# A nanobody against a cupin type-2 domain

The target was a cupin type-2 domain-containing protein from an Acidimicrobiaceae bacterium.

Target sequence: MSRTEFDRIRTEGGYDEPYVVDFAVRGNPEMHAHPFDAVLLMTSGEFTLKFESNEQQMRAGDLCMVEAGTLHAEVCNAGEAIAIAAARPVSS

Starting nanobody, numbered sequentially rather than by an antibody scheme: EVQLVESGGGVVQPGGSLRLSCAASGSTSGIYAMAWYRQAPGKQRELVALIMRSGRISSADSVKGRFTISRVNAKDTVYLQMNSLRPEDTALYYCYMYDLRNRRADDYWGQGTLVTVSS

Predicted structure:
């Protein structure tokens, strides 16, 4: 997925301005949830995004959306896993 | 490292007001969201209010219209203005910060500040 397509999804979905994250540094390998929706586009490297019942390998060009309250973990065994990410608050 | 200190709790009568503060110290430039949570005796910790780096906010339905989250421009202090307090608002209130540099969420919980609403 291109950066242009990511920015369209982000803008249409009402997400805030994106930020750069490296899951090799910021990843939390323990199950957790956040109270906001997040969308990310991988730009380099790789990591495994784990959910309660499945997991998804994330590599450059892959997009993922994590809804507020969804339990997930970020497991990175690579030296980098860089993404552009954006968040939005939920209206409840 | 970032450290969080909550303050402003106390005992107040129903209908009263309190203003909670959360002061962050250390390297705060990576914080992109800040939240207030609460935990009443025998209940799970619940989200009360959230403020994004952009300034956009959300709050739990049970406090909407009564509580307002805000922050100072420098991102070092977050407030929770609590109006029209009810006995069910009695809880230990925790500040939490979502930081791009922090690997572990539990490192951003303080001891909390107690709010007691009673006649």
């Amino acid at each position: 997925m291109s950066r242009t397509e990511f920015d369209r999804i982000r803008t249409e979905g009402g997400y805030d301005e994106p930020y750069v994250v490296d899951f090799a540094v910021r990843g939390n390998p323990e199950m957790h949830a956040h109270p906001f929706d997040a969308v990310l586009l991988m730009t380099s490297g790789e990591f495994t995004l784990k959910f309660e019942s499945n997991e998804q390998q994330m590599r450059a060009g892959d997009l993922c959306m994590v809804e507020a309250g969804t339990l997930h973990a970020e497991v990175c065994n690579a030296g980098e896993a860089i993404a552009i990410a954006a968040a939005r608050p939920v209206s409840s | 490292e970032v450290q969080l200190v909550e303050s402003g709790g106390g005992v107040v009568q129903p209908g009263g007001s309190l203003r909670l503060s959360c002061a962050a110290s250390g390297s705060t430039s990576g914080i992109y969201a800040m939240a207030w949570y609460r935990q009443a005796p025998g209940k799970q910790r619940e989200l009360v209010a959230l403020i994004m780096r952009s300034g956009r906010i959300s709050s739990a339905d049970s406090v909407k219209g009564r509580f307002t989250i805000s922050r100072v421009n420098a991102k070092d202090t977050v407030y929770l203005q609590m109006n029209s307090l009810r006995p069910e608002d009695t809880a230990l209130y925790y500040c939490y910060m979502y930081d791009l540099r922090n690997r572990r969420a539990d490192d951003y919980w303080g001891q909390g500040t107690l709010v007691t609403v009673s006649s």

None of these binders was made or assayed, so every structure and every effect on binding is a computed prediction.

## CDR2 and the neighbouring loops

The first mutant carried R56H in CDR2, and its predicted affinity fell. The binder's Arg56 had formed a salt bridge with target Asp16, hydrogen-bonded to the backbone of target Gly14 and packed against target Pro89. The histidine mutant could not be placed reliably, so its contacts were unknown. A short, mostly neutral ring may have fitted this loop surface poorly, but the cost of adding it could not be separated from that of losing arginine. The starting sequence remained the working design.

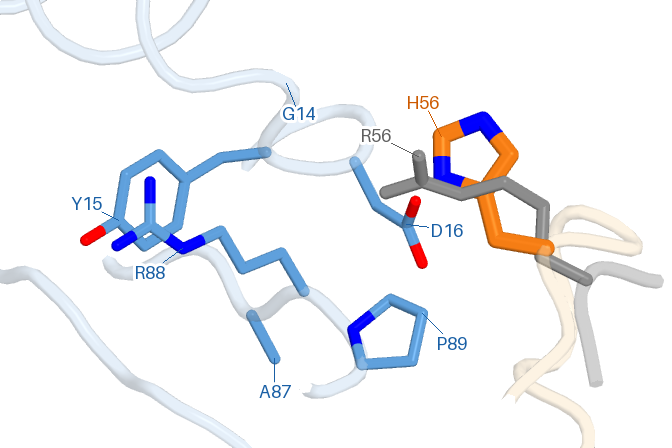
R56H near target Gly14, Asp16 and Pro89, with the old side chain in gray, the new one in orange and target residues in blue. Only one of the repeated predictions is pictured each time, with dashes for its possible hydrogen bonds; only those that persist from model to model count as bonds in the text.

With Y32D in CDR1, the mutant ranked about the same and was not kept. The binder's Tyr32 had rested on target Tyr19 and Phe36, whereas aspartate made no lasting contact. Elsewhere, binder Leu100 picked up Phe36 and binder Arg56 packed on target Gly14, while CDR3 lost contacts with target His34 and Val25. The gains may have offset the losses.

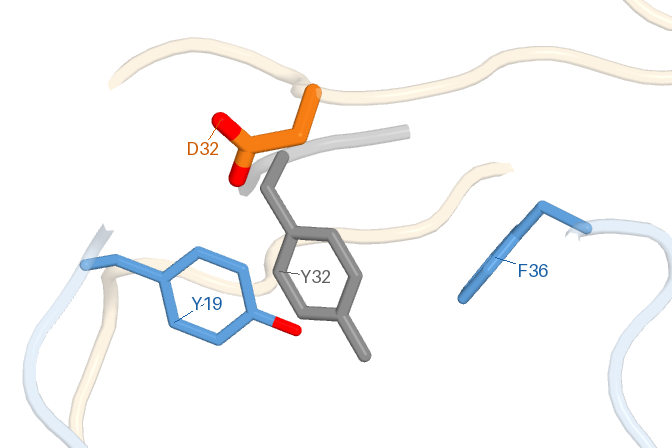
Y32D beside target Tyr19 and Phe36.

Combining S54R in CDR2 with R101W in CDR3 lowered predicted affinity. The binder's Ser54 had hydrogen-bonded to target Asp16, and the backbone of its Arg101 to target Arg26. Both replacements added bulk, but the mutant's position on the target was uncertain and neither could be blamed individually.

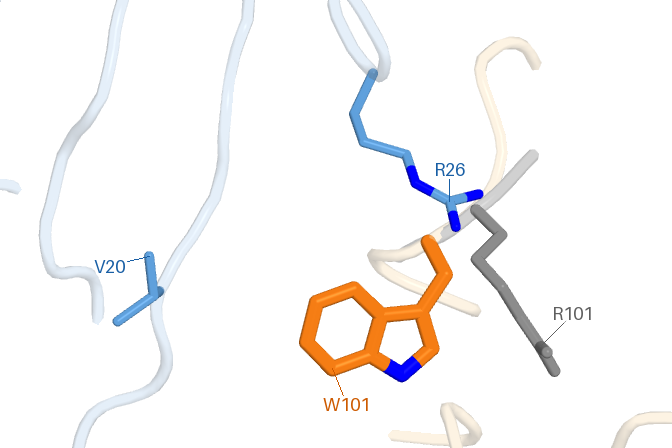
R101W with target Val20 and Arg26.

The pair R56H and S58P ranked far worse and gave no dependable model of the complex. The binder's Ser58 had only grazed target Pro89 and Val90, so it had little contact to lose. Because the drop exceeded that of R56H alone, proline probably added harm, perhaps by restricting the backbone and removing its amide hydrogen.

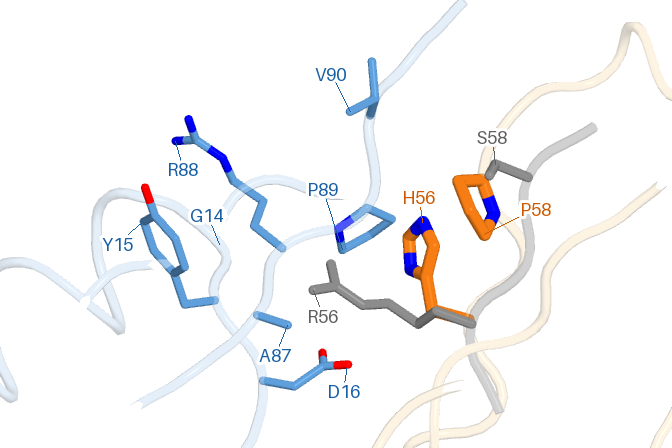
R56H and S58P near target Asp16, Pro89 and Val90.

Predicted affinity fell steeply with R56F. Phenylalanine could reproduce neither arginine's salt bridge to target Asp16 nor its hydrogen bond to target Gly14, and no trustworthy binding orientation emerged. Together with the histidine result, this suggested that a rigid ring was ill suited to this partly polar site.

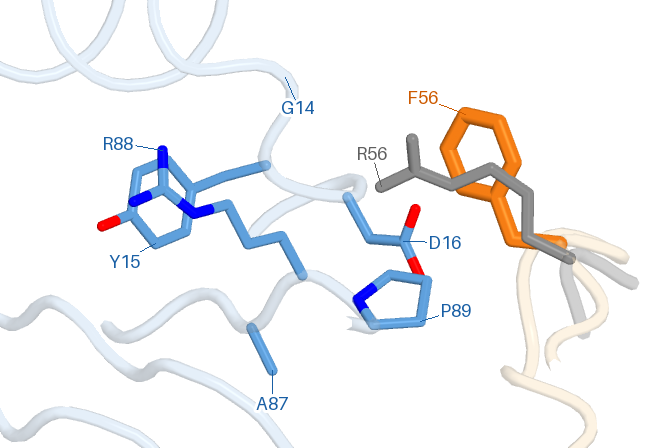
R56F among target Gly14, Asp16 and Pro89.

M52K, also in CDR2, ranked far worse. The binder's Met52 had lain against target Phe36, Ala87 and Pro89, a nonpolar patch. Lysine is similarly long and flexible, but burying its charged tip is costly. That was a plausible cause, although the lysine complex was too uncertain to show it.

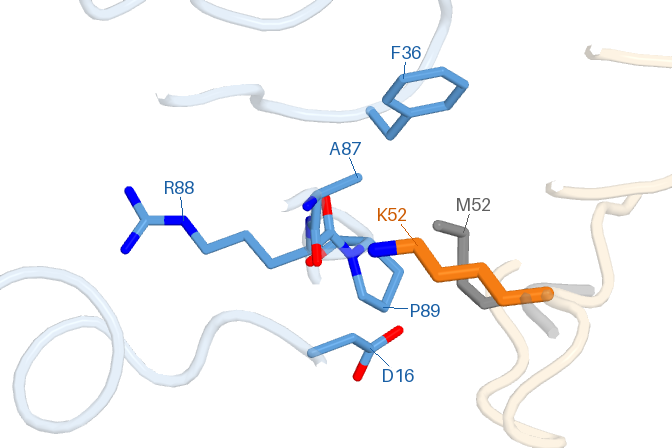
M52K laid onto the earlier design's pose, near target Phe36, Ala87 and Pro89.

When R56H was paired with S58M, predicted affinity was lower than for the working design. Methionine offered more nonpolar surface than serine toward target Pro89 and Val90, but the binder again had no well-defined placement. The result resembled R56H alone, giving no sign that methionine compensated.

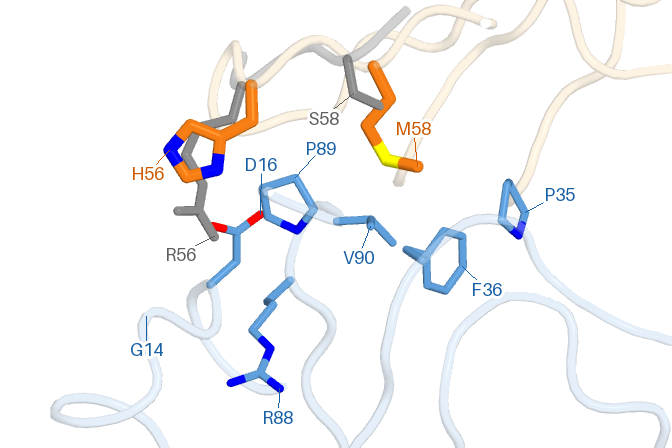
R56H and S58M with target Asp16, Pro89 and Val90.

S59D left predicted affinity essentially unchanged and was set aside. The binder's Ser59 had no persistent partner, and aspartate merely brushed target Ser92. A charge at this edge could probably stay in water, at little cost or benefit.

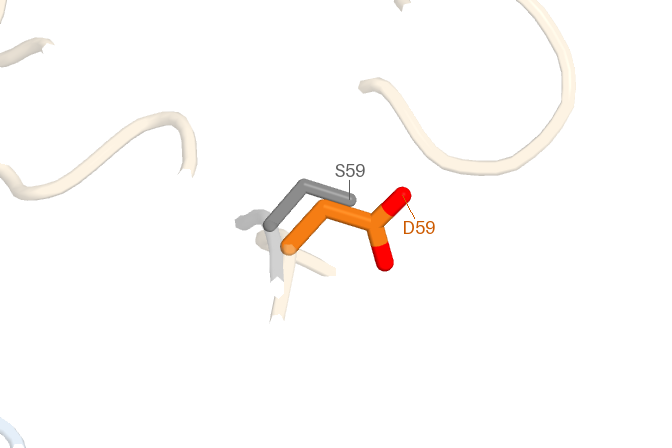
S59D, with no target residue close enough to be drawn.

## The surface facing target Pro35 and Phe36

With A33V in CDR1, predicted affinity rose. The binder's Ala33 had scarcely reached target Phe36, whereas valine packed against the ring, its extra methyl groups probably filling a small nonpolar gap. The surrounding contacts also changed. Binder Ile31, Met52 and Tyr96 gained packing on target Tyr19, Arg88 and Pro35, respectively. Binder Tyr32 let go of Tyr19 and Phe36, and binder Leu50 left Phe36. This mutant became the working design.

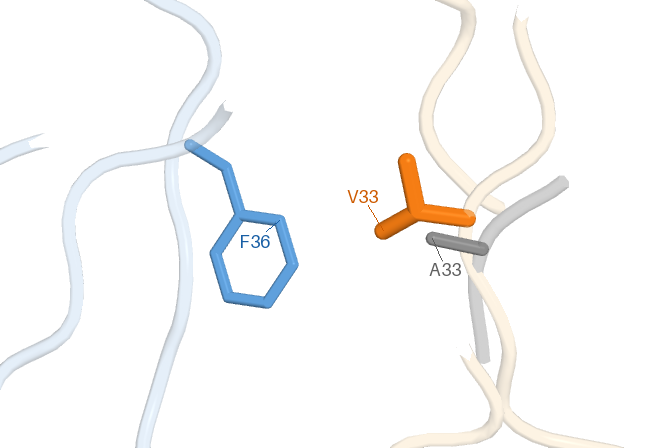
A33V next to target Phe36.

Y96F, at the base of CDR3, ranked level with the new working design and was not retained. The binder's Tyr96 had packed on target Pro35, but phenylalanine, lacking the hydroxyl, did not hold that contact. Binder Leu50 also lost target Pro89, and binder Ala105 lost target Arg26. These contacts apparently contributed little in this arrangement.

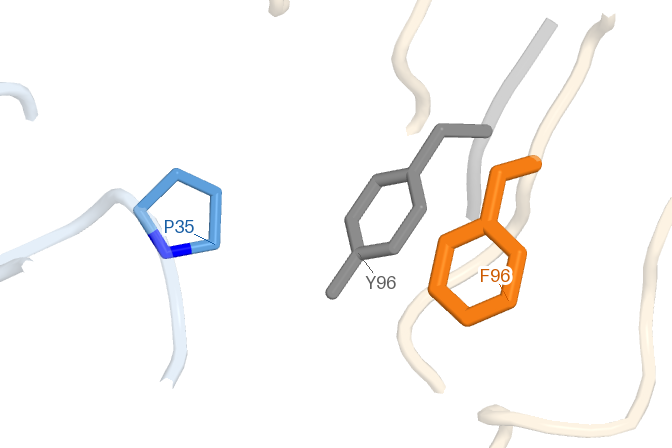
Y96F beside target Pro35.

## CDR2 along the loop containing target Asp16

Predicted affinity was lower for S54G. The binder's Ser54 had hydrogen-bonded to target Asp16, which glycine hardly touched, and binder Ala105 lost its packing on target Arg26. A serine hydroxyl is a good short-range donor to a carboxylate, so its removal was a likely cause. Glycine may also have loosened the loop.

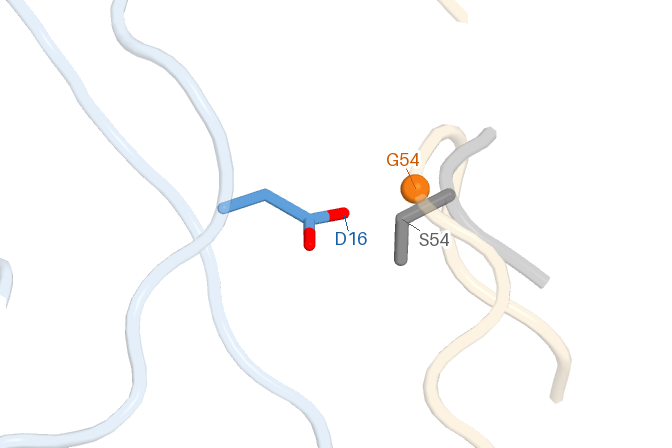
S54G beside target Asp16.

Together, R56S and I57T made no appreciable difference to predicted affinity and were not carried forward. Binder Ser56 still packed on target Pro89 but lacked arginine's bonds to target Gly14 and Asp16. Binder Thr57, like the isoleucine before it, only skimmed Pro89. Meanwhile, binder Ser54 gained a backbone hydrogen bond with Asp16, which may have compensated. The salt bridge was therefore dispensable here, hinting that the earlier rings had done harm through their shape. That remained an inference, since this mutant also carried Thr57 and Val33.

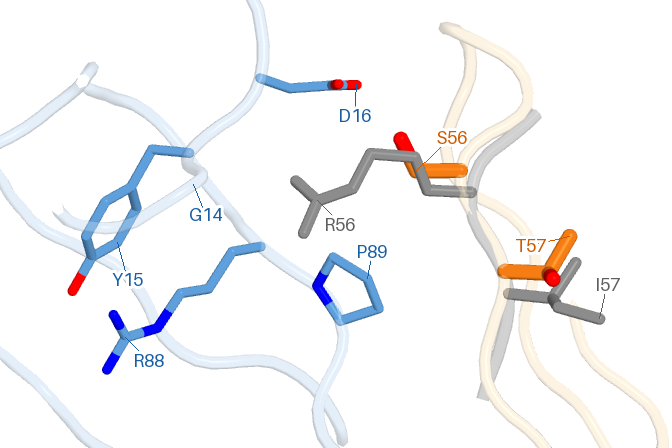
R56S and I57T near target Gly14, Asp16 and Pro89.

S54Q ranked worse. Glutamine packed on target Asp16 and Glu17 but did not keep serine's hydrogen bond. Binder Arg53 gained a hydrogen bond to the Glu17 backbone and binder Met52 packed on target Phe36, while binder Ala105 again lost target Arg26. With both a smaller and a longer residue doing worse, position 54 seemed to need a donor of serine's reach.

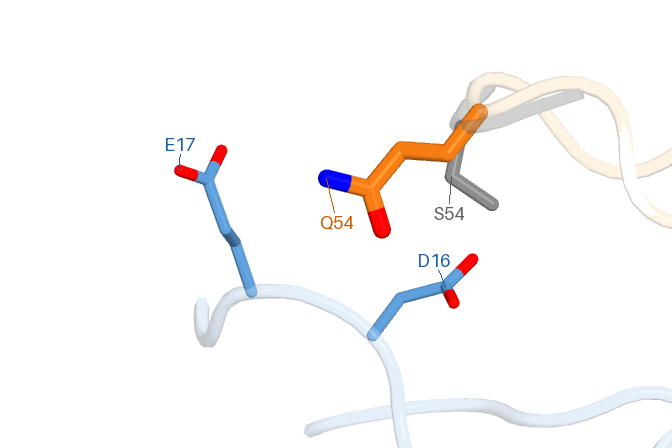
S54Q with target Asp16 and Glu17.

## Across the three CDRs

The combination of V33M and Y98E sent predicted affinity sharply lower. The binder's Val33 had packed on target Phe36, while its Tyr98 had hydrogen-bonded to target Arg26 and packed on Arg26, His34 and Phe36. Methionine may have crowded the space that valine filled, and glutamate replaced a broad aromatic surface with a charge. With no reliable complex and neither mutation tried alone, their shares of the loss were unknown.

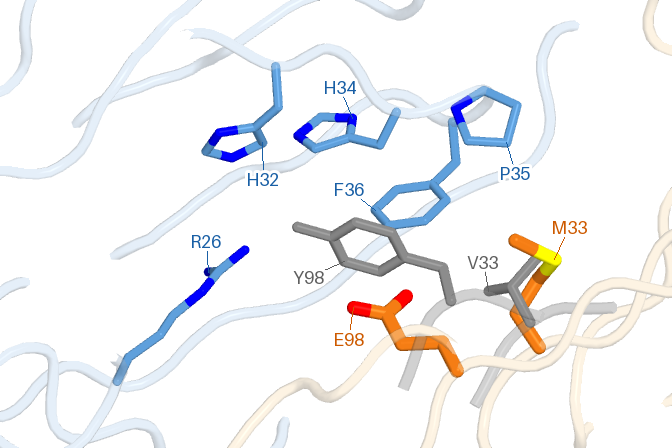
V33M and Y98E near target Arg26, His34 and Phe36.

For R53K in CDR2, predicted affinity rose sharply. The binder's Arg53 had only glanced off target Asp16, and lysine had no steady partner, so contacts at this position did not explain the gain. The binder as a whole shifted, however. Its Tyr32 now packed on target Tyr19 and hydrogen-bonded to the backbones of target Glu17 and Ala87. Binder Ile31 left Tyr19, binder Met52 left target Arg88, and binder Asp99 lost a backbone hydrogen bond with target Arg26. The benefit may have come from this new seating, in which tyrosine used both its ring and its hydrogen-bonding capacity. R53K joined A33V in the working design.

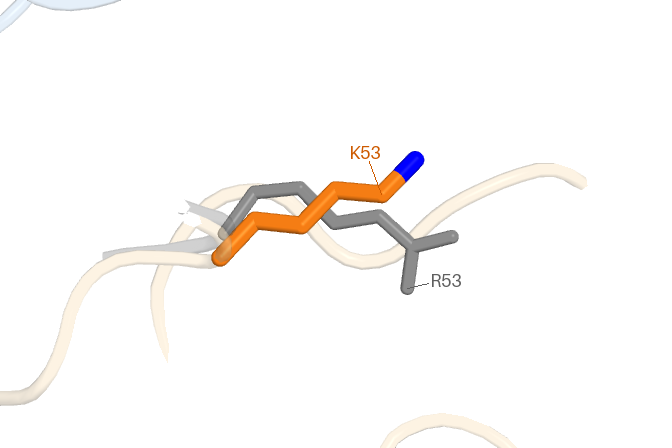
R53K, with no target residue near enough to be drawn.

The mutant carrying I31A and R101N ranked better. By this stage neither binder position held a steady contact with the target, and the replacements made none either. Trimming an exposed nonpolar group or removing a positive charge might have helped indirectly, but the contacts offered no explanation and neither mutation could be credited alone. Both entered the working design.

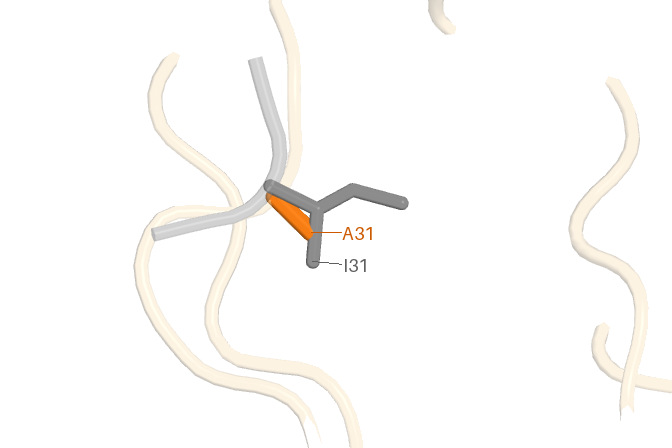
I31A, with no target residue within drawing range.

With S58Y, predicted affinity held roughly steady. In the working design, binder Ser58 hydrogen-bonded to the backbone of target Val90, whereas tyrosine packed against that residue. A polar contact seemed to have been traded for a nonpolar one of similar worth, and serine was kept.

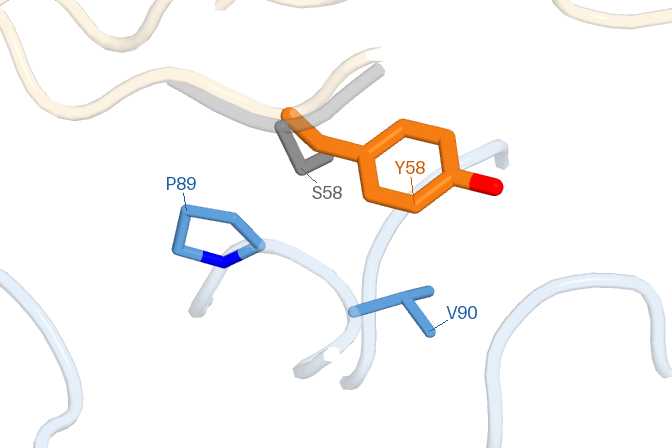
S58Y beside target Pro89 and Val90.

## The assembled interface

The best design carried I31A, A33V, R53K and R101N. It ranked far better than the starting nanobody, and its interface was predicted with confidence.

Final sequence: EVQLVESGGGVVQPGGSLRLSCAASGSTSGAYVMAWYRQAPGKQRELVALIMKSGRISSADSVKGRFTISRVNAKDTVYLQMNSLRPEDTALYYCYMYDLNNRRADDYWGQGTLVTVSS

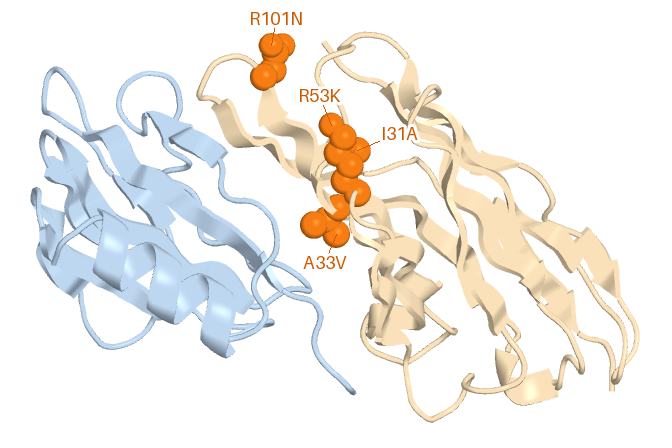
The whole final complex, with the target in pale blue, the binder in pale orange and the side chains that differ from the start as orange spheres.

## What this target wants from a binder

The predictions favored nonpolar and aromatic side chains over target Tyr19, Pro35, Phe36, Ala87 and Pro89. Compact binder Val33 suited Phe36, and uncharged Met52 covered Ala87 and Pro89. Binder Tyr98 spanned target Tyr19, His34 and Phe36, while framework Tyr37 and Leu47 met Pro35. Binder Tyr32, replaceable at the start, bonded to the target backbone in the final arrangement and was not retested there.

At target Asp16, the predictions favored a short hydrogen-bond donor, binder Ser54. Binder Arg56 added a salt bridge, although serine was tolerated there alongside Thr57. In CDR3, binder Arg103 paired its backbone with that of target Asp22, binder Asp106 formed a salt bridge with target Arg26, and binder Asp107 hydrogen-bonded to target His34, but none was probed by mutation. Away from direct contact, the predictions preferred binder Lys53 and the pair Ala31 and Asn101, for reasons that remained uncertain.

The binder changes to avoid, on these predictions, were lysine at 52, glycine or glutamine at 54, a ring at 56 and probably proline at 58. S54R with R101W and V33M with Y98E were disfavored as pairs.